Side-chain replacements in a minibinder against an Ixodes hexosyltransferase

The target is a hexosyltransferase from Ixodes, possibly a single domain of it: MFFIHSAAGHQVHRKVIRQFVGNAALSTAHDWTTVFFVGISKNRTASRAVQDEATKYGDVVILPYEDTYRNLTYKFVYGMKWTLEFCPSVKYIVKFDDDMVANLVRVVRYLRRLRASPGSEIHCYVWNRKTVHRETESPWYLPSDVYPRDTFPDYCSGRAIFFKSEALRRLYSASFCLPFHGIDDVYVTGDAALWAKDHWSGKGELTIAMLRCI

The starting minibinder is: MIFFEPYRDEDGLKLRVRDEDGKSSDFILFFDEDGDPFAFGIIEVSPEAERLLEALMDLYDSIKDPELKRRLAEAYARGDVEEFARLLREYLRR

This is the structural model for those sequences.
């Protein structure tokens, strides 16, 4: 399953992605689906356009939150909830931002090589020990009273993340046990993964592994 | 005619694909163990990105030498713009 974060106004992005991964014959042949997760737009014209697009293509899920940059964590968490409720048979999740395109056949081949890896492993480009943004001008600003640590745990770059449904379930469950913040890739793959490790140790710990070749 | 122009920034190696009219799109490549790209990041999505990405995919489909693919992927992974550009230019002159 492609799990795609998309902004309400990014119709061109979704169009491009559909032309490479939205091929119905290839998707059917590989038992594969693509879902765009979009928040609610305050702009009525944009909101109507997304609803019309969802009706036309059937691949857009409109999530119950306001579609802003500071709410990206809600997009990730609600997208995981939707996947667990409506796609319970999914085995592999490929989370992309809407500036990512894939060759479906090659992605399926790549995921077959990951089949032997533990279901608790998260595969991505790993950021190590990144400093928390304390500048109020930064779009990633986190004040020390919201996030007391000076460095992030290891976390996935949010651009492309590959994991199995076991990891999805555990990350979703862990996300209820954390103080909220708006940096989605850090929240889900860093903080939630670390919380799960500390509270579920010895029971299939969530780990982050670098993509074999990037 | 399509031009392939590797460059490096703080986030690593990028590949610019440009046509004769100066229209371009910049890509991030994700390689498998065999040196085949299976996913692509688009730096700024535009209507041209679809056509230019197809040209990039066609380039990689034309490369039949497994050793060249591996060397390209390795140079890409370590951010070695000079080696990546050299290998690519030599291939395109064949």
């Amino acid at each position: 399953m492609f799990f795609i974060h998309s902004a309400a106004g990014h119709q061109v992005h979704r169009k491009v992605i559909r032309q490479f991964v939205g091929n119905a014959a290839l998707s059917t042949a590989h038992d594969w689906t693509t879902v765009f997760f979009v928040g609610i737009s305050k702009n009525r014209t944009a909101s109507r356009a997304v609803q019309d697009e969802a009706t036309k293509y059937g691949d857009v899920v409109i999530l119950p939150y306001e579609d802003t940059y500071r709410n990206l964590t809600y997009k990730f968490v609600y997208g995981m909830k939707w996947t667990l409720e409506f796609c319970p048979s999914v085995k592999y999740i490929v989370k992309f931002d809407d500036d990512m395109v894939a060759n479906l056949v090659r992605v399926v081949r790549y995921l077959r090589r990951l089949r032997a890896s533990p279901g608790s492993e998260i595969h991505c480009y790993v950021w190590n020990r990144k400093t928390v943004h304390r500048e109020t001008e930064s779009p990633w600003y986190l004040p020390s009273d919201v996030y007391p640590r000076d460095t992030f745990p290891d976390y996935c770059s949010g651009r492309a993340i590959f994991f199995k449904s076991e990891a999805l379930r555990r990350l979703y469950s862990a996300s209820f046990c954390l103080p909220f913040h708006g940096i989605d890739d850090v929240y889900v793959t860093g903080d939630a993964a670390l919380w799960a490790k500390d509270h579920w140790s010895g029971k299939g710990e969530l780990t982050i592994a670098m993509l074999r070749c990037i | 005619m399509i031009f392939f122009e590797p460059y490096r920034d703080e986030d690593g190696l990028k590949l610019r694909v440009r046509d004769e009219d100066g229209k371009s799109s910049d890509f991030i490549l994700f390689f498998d163990e065999d040196g085949d790209p299976f996913a692509f990041g688009i730096i700024e999505v535009s209507p041209e990105a679809e056509r230019l990405l197809e040209a990039l995919m066609d380039l990689y489909d034309s490369i039949k030498d497994p050793e060249l693919k591996r060397r390209l992927a390795e140079a890409y992974a370590r951010g070695d713009v000079e080696e990546f550009a050299r290998l690519l230019r030599e291939y395109l002159r064949r």

Every structure and binding effect described here is predicted by computation, not measured.

The first variant changes the binder's glutamate 33 to asparagine, glycine 41 to leucine and valine 45 to alanine. Glu33 forms salt bridges with the target's Arg113 and Arg212, Gly41 grazes its Asp99 and Met100, and Val45 rests against its Val12, His13 and Asp99. These replacements seem to leave predicted affinity where it was, so the starting design remains the parent sequence. Asn33 trades the salt bridges for a backbone hydrogen bond to Arg212, Leu41 meets Asp99 and Met100, and Ala45 loses Asp99. Gains and losses may cancel.

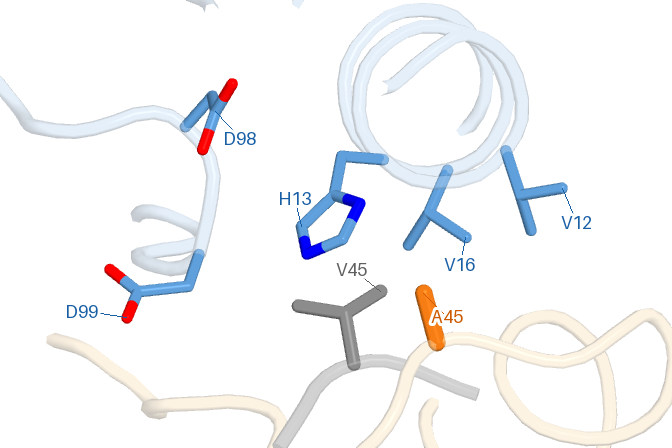
Valine 45 to alanine near the target's Val12, His13 and Asp99, with the old side chain gray, the new one orange and target residues blue. These views use one predicted model apiece and draw its polar contacts as dashes; only those that persist from model to model count as bonds in the text.

The next variant changes phenylalanine 40 to arginine, isoleucine 42 to tyrosine and valine 45 to aspartate. Phe40 and Ile42 lie in the binder's fourth strand and pair, backbone to backbone, with the target's Val101 and Asp99; Ile42 also leans on Val101. The binder is predicted to be far looser than the parent, with no reliable placement. Charges beside nonpolar surface may be responsible, but the replacements cannot be judged separately.

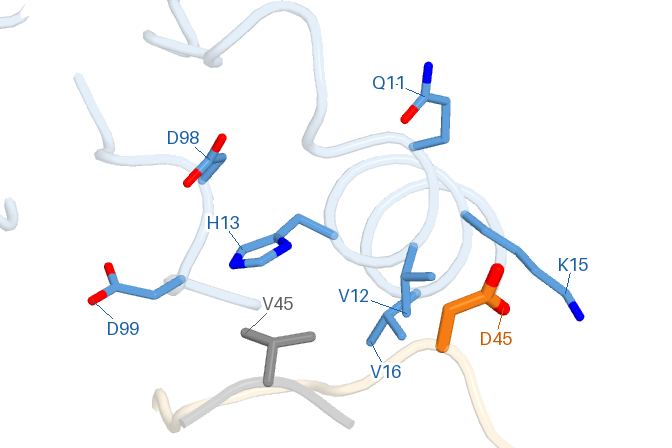
Valine 45 to aspartate, overlaid on the parent's pose, near the target's Val12, His13 and Asp99.

Another variant combines phenylalanine 38 to tyrosine, phenylalanine 40 to glutamate and proline 47 to asparagine. Phe38 pairs with the target's Asn103 backbone and touches its Arg106, Val107, Tyr110 and Phe162, while Pro47 brushes its Val12. The prediction classes this set as strongly affinity-reducing, again without a trustworthy pose. Both this variant and the previous one charge position 40, a possible shared cause.

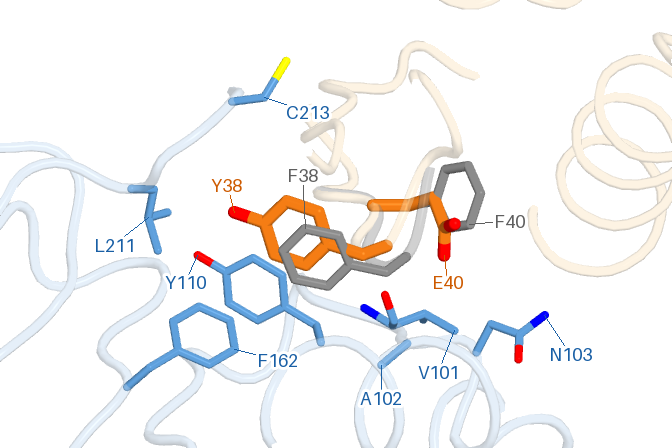
Phenylalanine 38 to tyrosine and phenylalanine 40 to glutamate, overlaid on the parent's pose, near the target's Val101, Asn103 and Phe162.

Valine 45 to glutamine, on its own, alters the loop residue beside the target's Val12, His13 and Asp99. It appears to lower predicted affinity. Gln45 keeps Val12 and His13 but loses Asp99. Alanine lost that contact too in a neutral variant, so glutamine's polarity or length is the likelier problem.

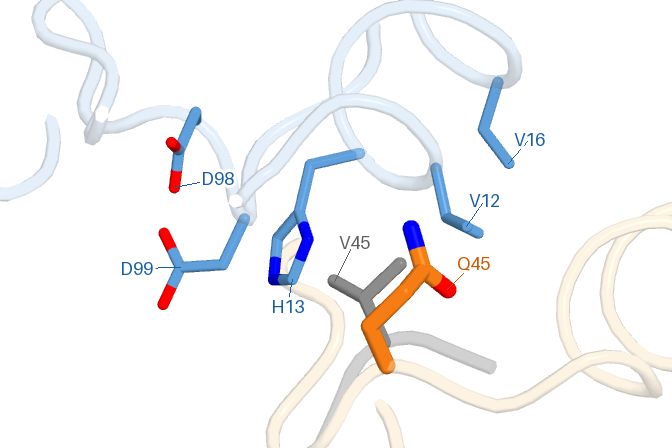
Valine 45 to glutamine near the target's Val12, His13 and Asp99.

Next come aspartate 36 to glutamate, alanine 39 to leucine and valine 45 to serine. Asp36 forms a salt bridge with the target's Arg106, and Ala39 scarcely reaches its Phe96, Met100 and Ala102. Modelled binding is looser than the parent's. Glu36 keeps the bridge and Leu39 fills in against those three residues and the target's Phe162, but Ser45 retains only His13. A polar residue at 45 may outweigh the added packing.

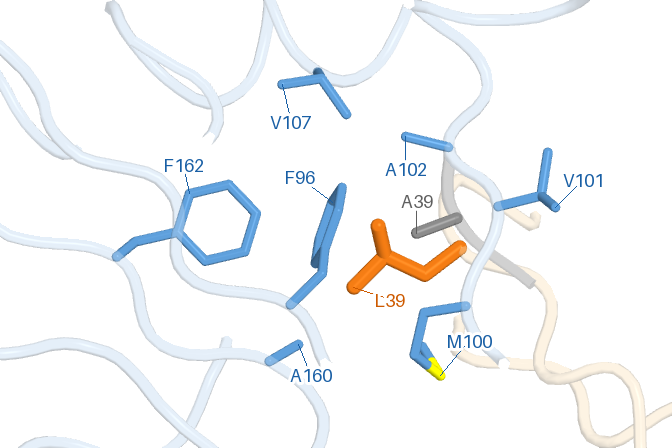
Alanine 39 to leucine near the target's Phe96, Met100, Ala102 and Phe162.

Proline 37 to glutamate changes a loop residue in faint contact with the target's Arg106. It is computed to be strongly affinity-reducing, and no dependable pose emerges. So slight a contact cannot explain this; proline's rigid ring may shape the loop leading into the pairing strand.

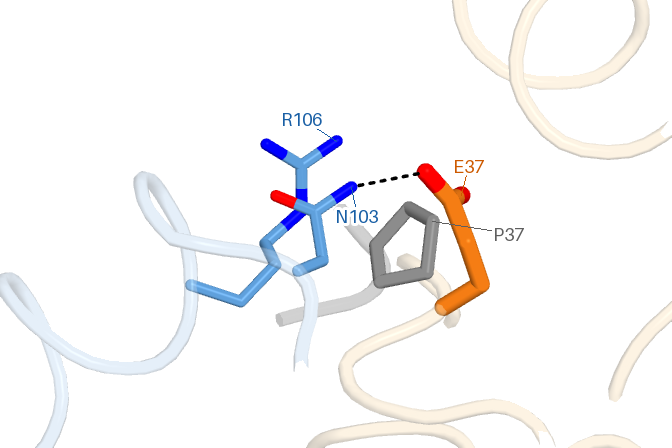
Proline 37 to glutamate near the target's Asn103 and Arg106.

The following variant changes aspartate 32 to lysine, isoleucine 42 to methionine and glutamate 50 to aspartate. Asp32 touches the target's Tyr110, Ile42 its Val101, and Glu50 its Gln19 and Phe20. Predicted affinity falls steeply, and the binder's position is uncertain. Lysine could be repelled by nearby target arginines, though either other replacement may contribute.

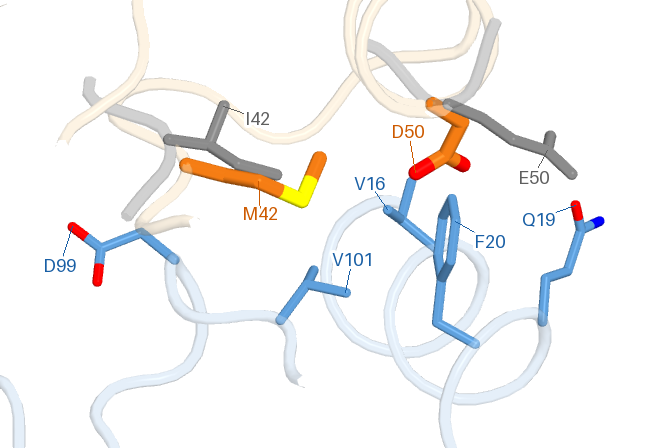
Isoleucine 42 to methionine and glutamate 50 to aspartate, overlaid on the parent's pose, near the target's Gln19, Phe20 and Val101.

Serine 46 to arginine alters a loop residue that skims the target's Val12 and Val16. The binder is predicted to be tighter, and this variant becomes the parent. Arg46 itself hardly meets the target, but the binder's Pro47 settles against Val12 and its Asp32 gains a salt bridge with the target's Arg109. The benefit is probably indirect.

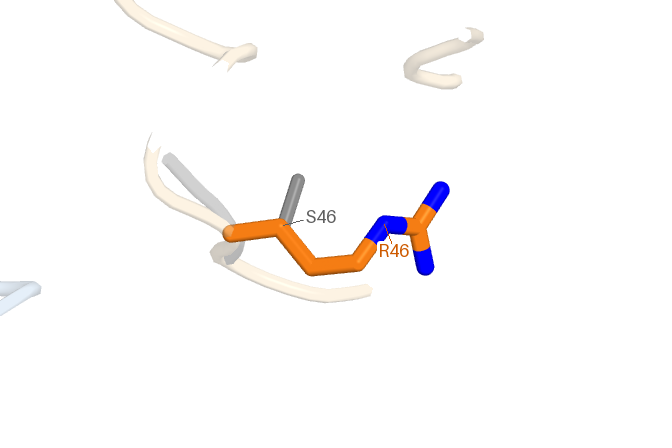
Serine 46 to arginine, with no target residue close enough to draw.

Methionine 57 to arginine changes a helix residue lying against the target's Phe20. The prediction classes it as affinity-reducing. Arg57 still reaches Phe20, but the binder's Asp36 loses its bridge to Arg106. This aromatic surface probably suits an uncharged partner better.

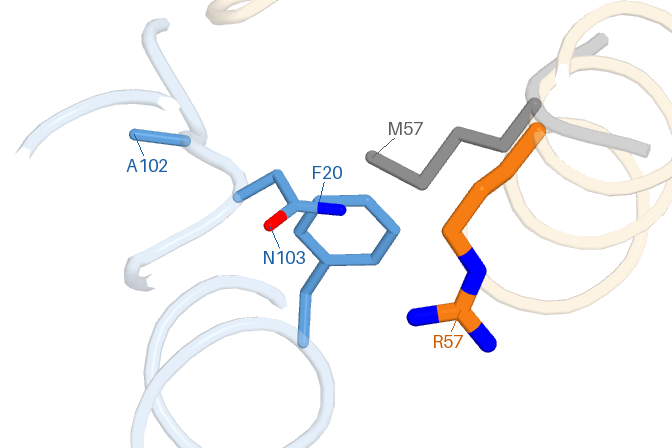
Methionine 57 to arginine near the target's Phe20 and Asn103.

Isoleucine 42 to leucine moves a side-chain branch beside the target's Val101. Predicted affinity drops. Leu42 keeps the same partners, while the binder's Asp32 and Asp36 lose salt bridges. Isoleucine, branched close to the backbone, favors strands and may hold this one in better position.

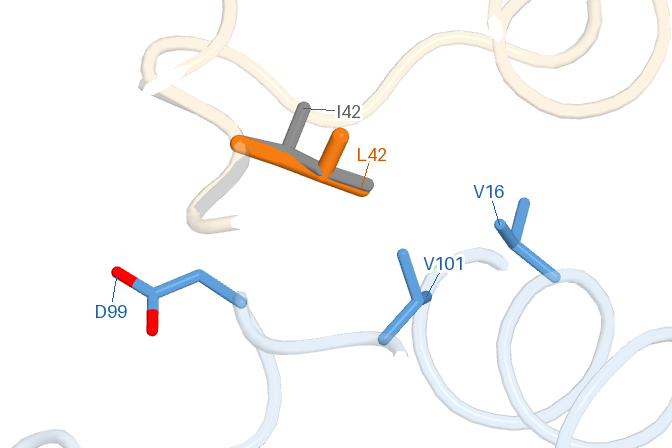
Isoleucine 42 to leucine near the target's Val16, Asp99 and Val101.

Another variant changes isoleucine 28 to tryptophan, phenylalanine 40 to leucine and leucine 53 to phenylalanine. Ile28 grazes the target's Arg159, Phe40 pairs with its Val101, and Leu53 touches its Phe20 and Val101. Modelled binding is much looser. Trp28 lies against Arg159, Leu40 keeps the pairing and Phe53 adds the target's Ala102, yet the binder's Asp36 loses its arginine partners. Reshaping these side chains may shift the whole binder.

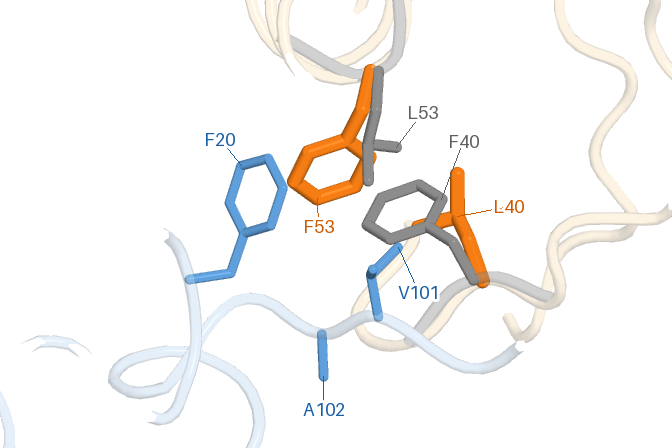
Leucine 53 to phenylalanine and phenylalanine 40 to leucine near the target's Phe20, Val101 and Ala102.

Leucine 29 to alanine trims a strand residue with no lasting target contact. It is classed as affinity-neutral in the prediction, and the parent stays. Ala29 also makes no steady contact, suggesting that this side chain matters little to the interface.

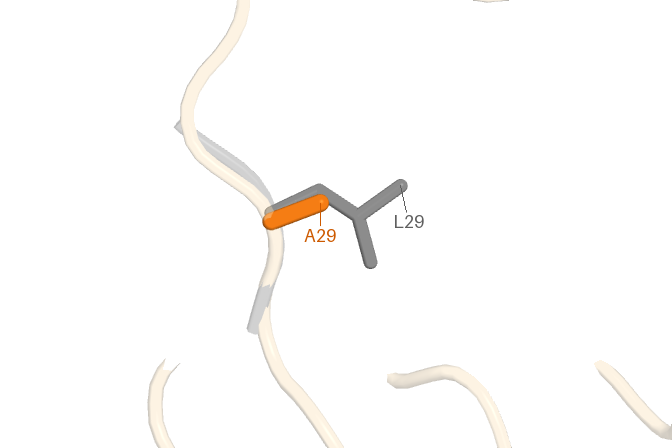
Leucine 29 to alanine, with no target residue close enough to draw.

Isoleucine 42 to lysine puts a charge where the binder meets the target's Val101 and Asp99. It would seem to leave predicted affinity far lower. Lys42 keeps the backbone bond but loses Val101 and forms no salt bridge with Asp99. The position apparently needs compact nonpolar packing.

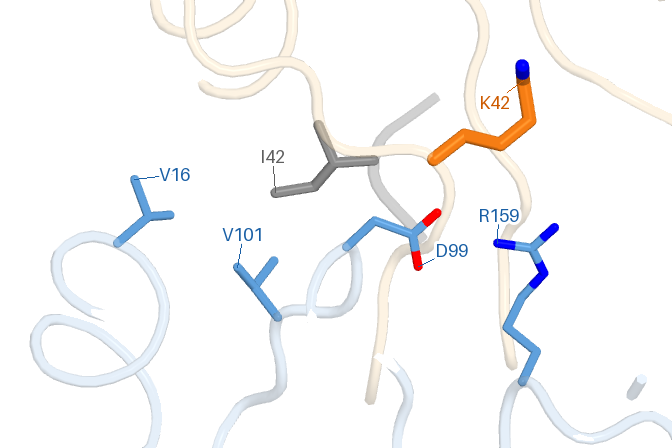
Isoleucine 42 to lysine near the target's Val16, Asp99 and Val101.

Proline 37 to glutamate, beside the target's Arg106, is now tried in the parent carrying Arg46. The binder is again predicted to be far looser, with no credible pose. The repeat supports a structural role for proline.

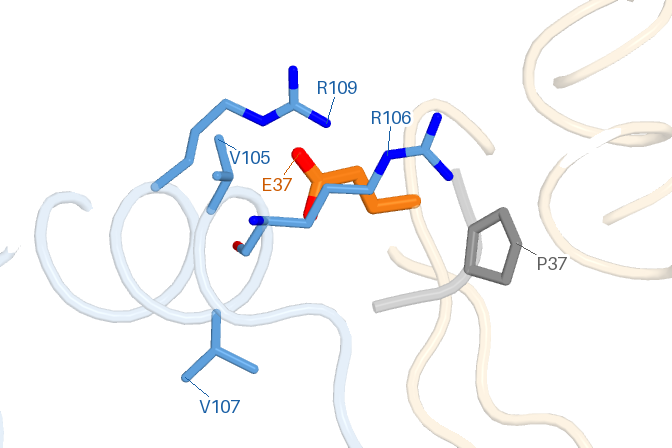
Proline 37 to glutamate, overlaid on the parent's pose, near the target's Arg106 and Arg109.

Phenylalanine 38 to alanine removes a ring that contacts the target's Arg106, Tyr110 and Phe162. It is computed to be affinity-enhancing and joins Arg46 in the parent. Ala38 keeps the Asn103 backbone bond and touches the target's Ile214, while the binder's Glu33 reaches the target's Cys213 and its Asp34 bridges to Arg109. Removing bulk may let the loop and the target's C-terminus fit together more closely.

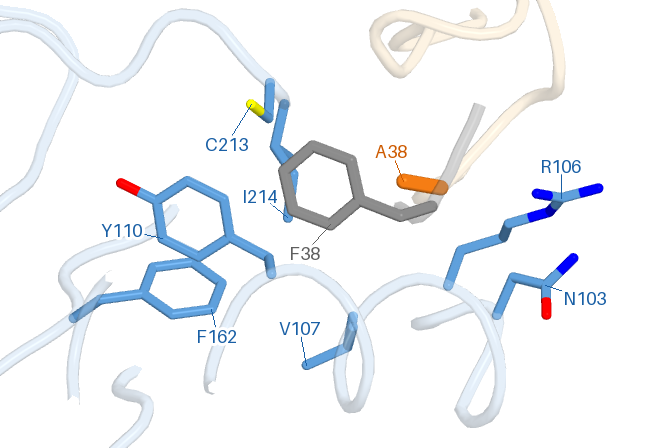
Phenylalanine 38 to alanine near the target's Asn103, Tyr110, Phe162 and Ile214.

Proline 47 to glutamate changes a helix residue lightly touching the target's Val12. Predicted affinity stays about where it was, and the parent is kept. Glu47 forms a salt bridge with the target's Lys15, but such a pair may gain little if water already satisfies both charges.

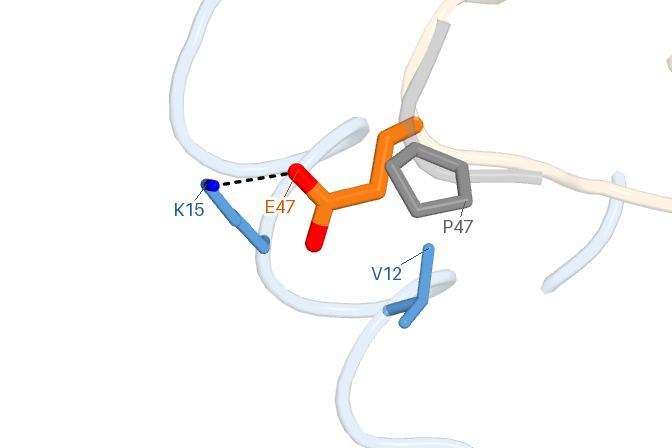
Proline 47 to glutamate near the target's Val12 and Lys15.

The next variant combines alanine 39 to leucine, proline 47 to glutamate and glutamate 50 to alanine. Ala39 and Pro47 make only glancing contacts, while Glu50 bridges to the target's Lys15 and touches its Gln19. Modelled binding is tighter, and all three replacements enter the parent. Leu39 nestles among the target's Phe96, Met100, Ala102, Phe162 and Ile214, Glu47 takes over Lys15, and Ala50 meets the target's Val16 and Phe20. Better nonpolar packing is a plausible cause, but Glu47 alone was neutral and Leu39 also appeared in a weaker variant, so the credit belongs to the combination.

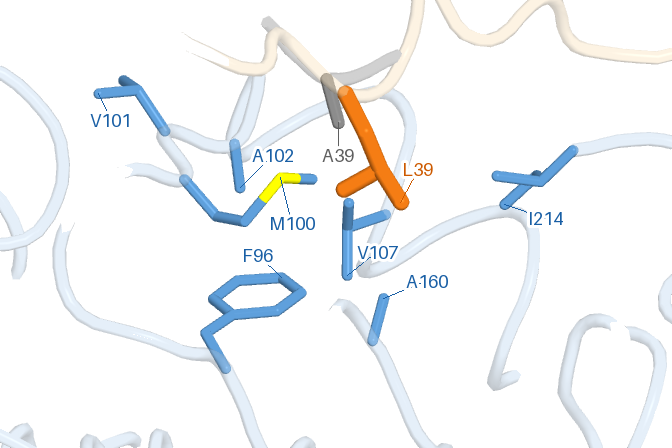
Alanine 39 to leucine near the target's Phe96, Met100, Ala102 and Ile214.

Aspartate 32 to glutamate lengthens a loop residue that bridges to the target's Arg106 and bonds to its Cys213 backbone. The prediction classes it as affinity-reducing. Glu32 keeps Arg106 but loses Cys213; the binder's Glu33 also loses its bridge to Arg113, and its Leu39 loses Phe162 and Ile214. The extra length probably displaces the loop.

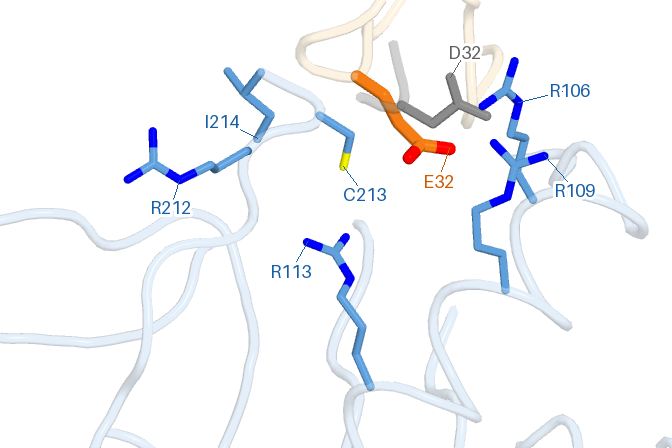
Aspartate 32 to glutamate near the target's Arg106, Arg113 and Cys213.

The best design carries Ala38, Leu39, Arg46, Glu47 and Ala50, has a confidently modelled interface, and is predicted to bind far better than the start: MIFFEPYRDEDGLKLRVRDEDGKSSDFILFFDEDGDPALFGIIEVREEAARLLEALMDLYDSIKDPELKRRLAEAYARGDVEEFARLLREYLRR

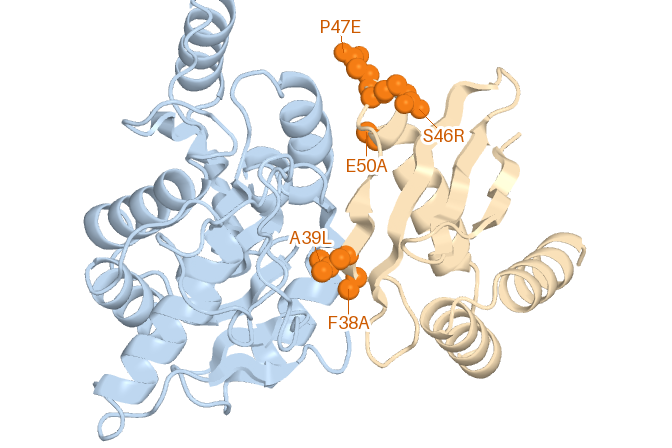
The final complex, with the target pale blue, the binder pale orange and the changed side chains as orange spheres.

The predictions favor a binder strand whose positions 38, 40 and 42 pair with the target's Asn103, Val101 and Asp99. They favor a small residue at 38, isoleucine at 42 and, as part of a combination, leucine at 39 filling the nonpolar patch around the target's Phe96 and Phe162. Phe40 is best retained, though it was never replaced alone. Nonpolar residues at binder positions 45, 50, 53 and 57 suit the target's Val16 and Phe20 surface, with glutamate at 47 beside its Lys15 and arginine at 46 helping, apparently indirectly. The binder's acidic loop, with Asp32, Glu33, Asp34 and Asp36, complements the target's Arg106, Arg109 and Arg113. The predictions argue against replacing Pro37, lengthening Asp32, making position 45 polar, or placing a positive charge at 42 or 57.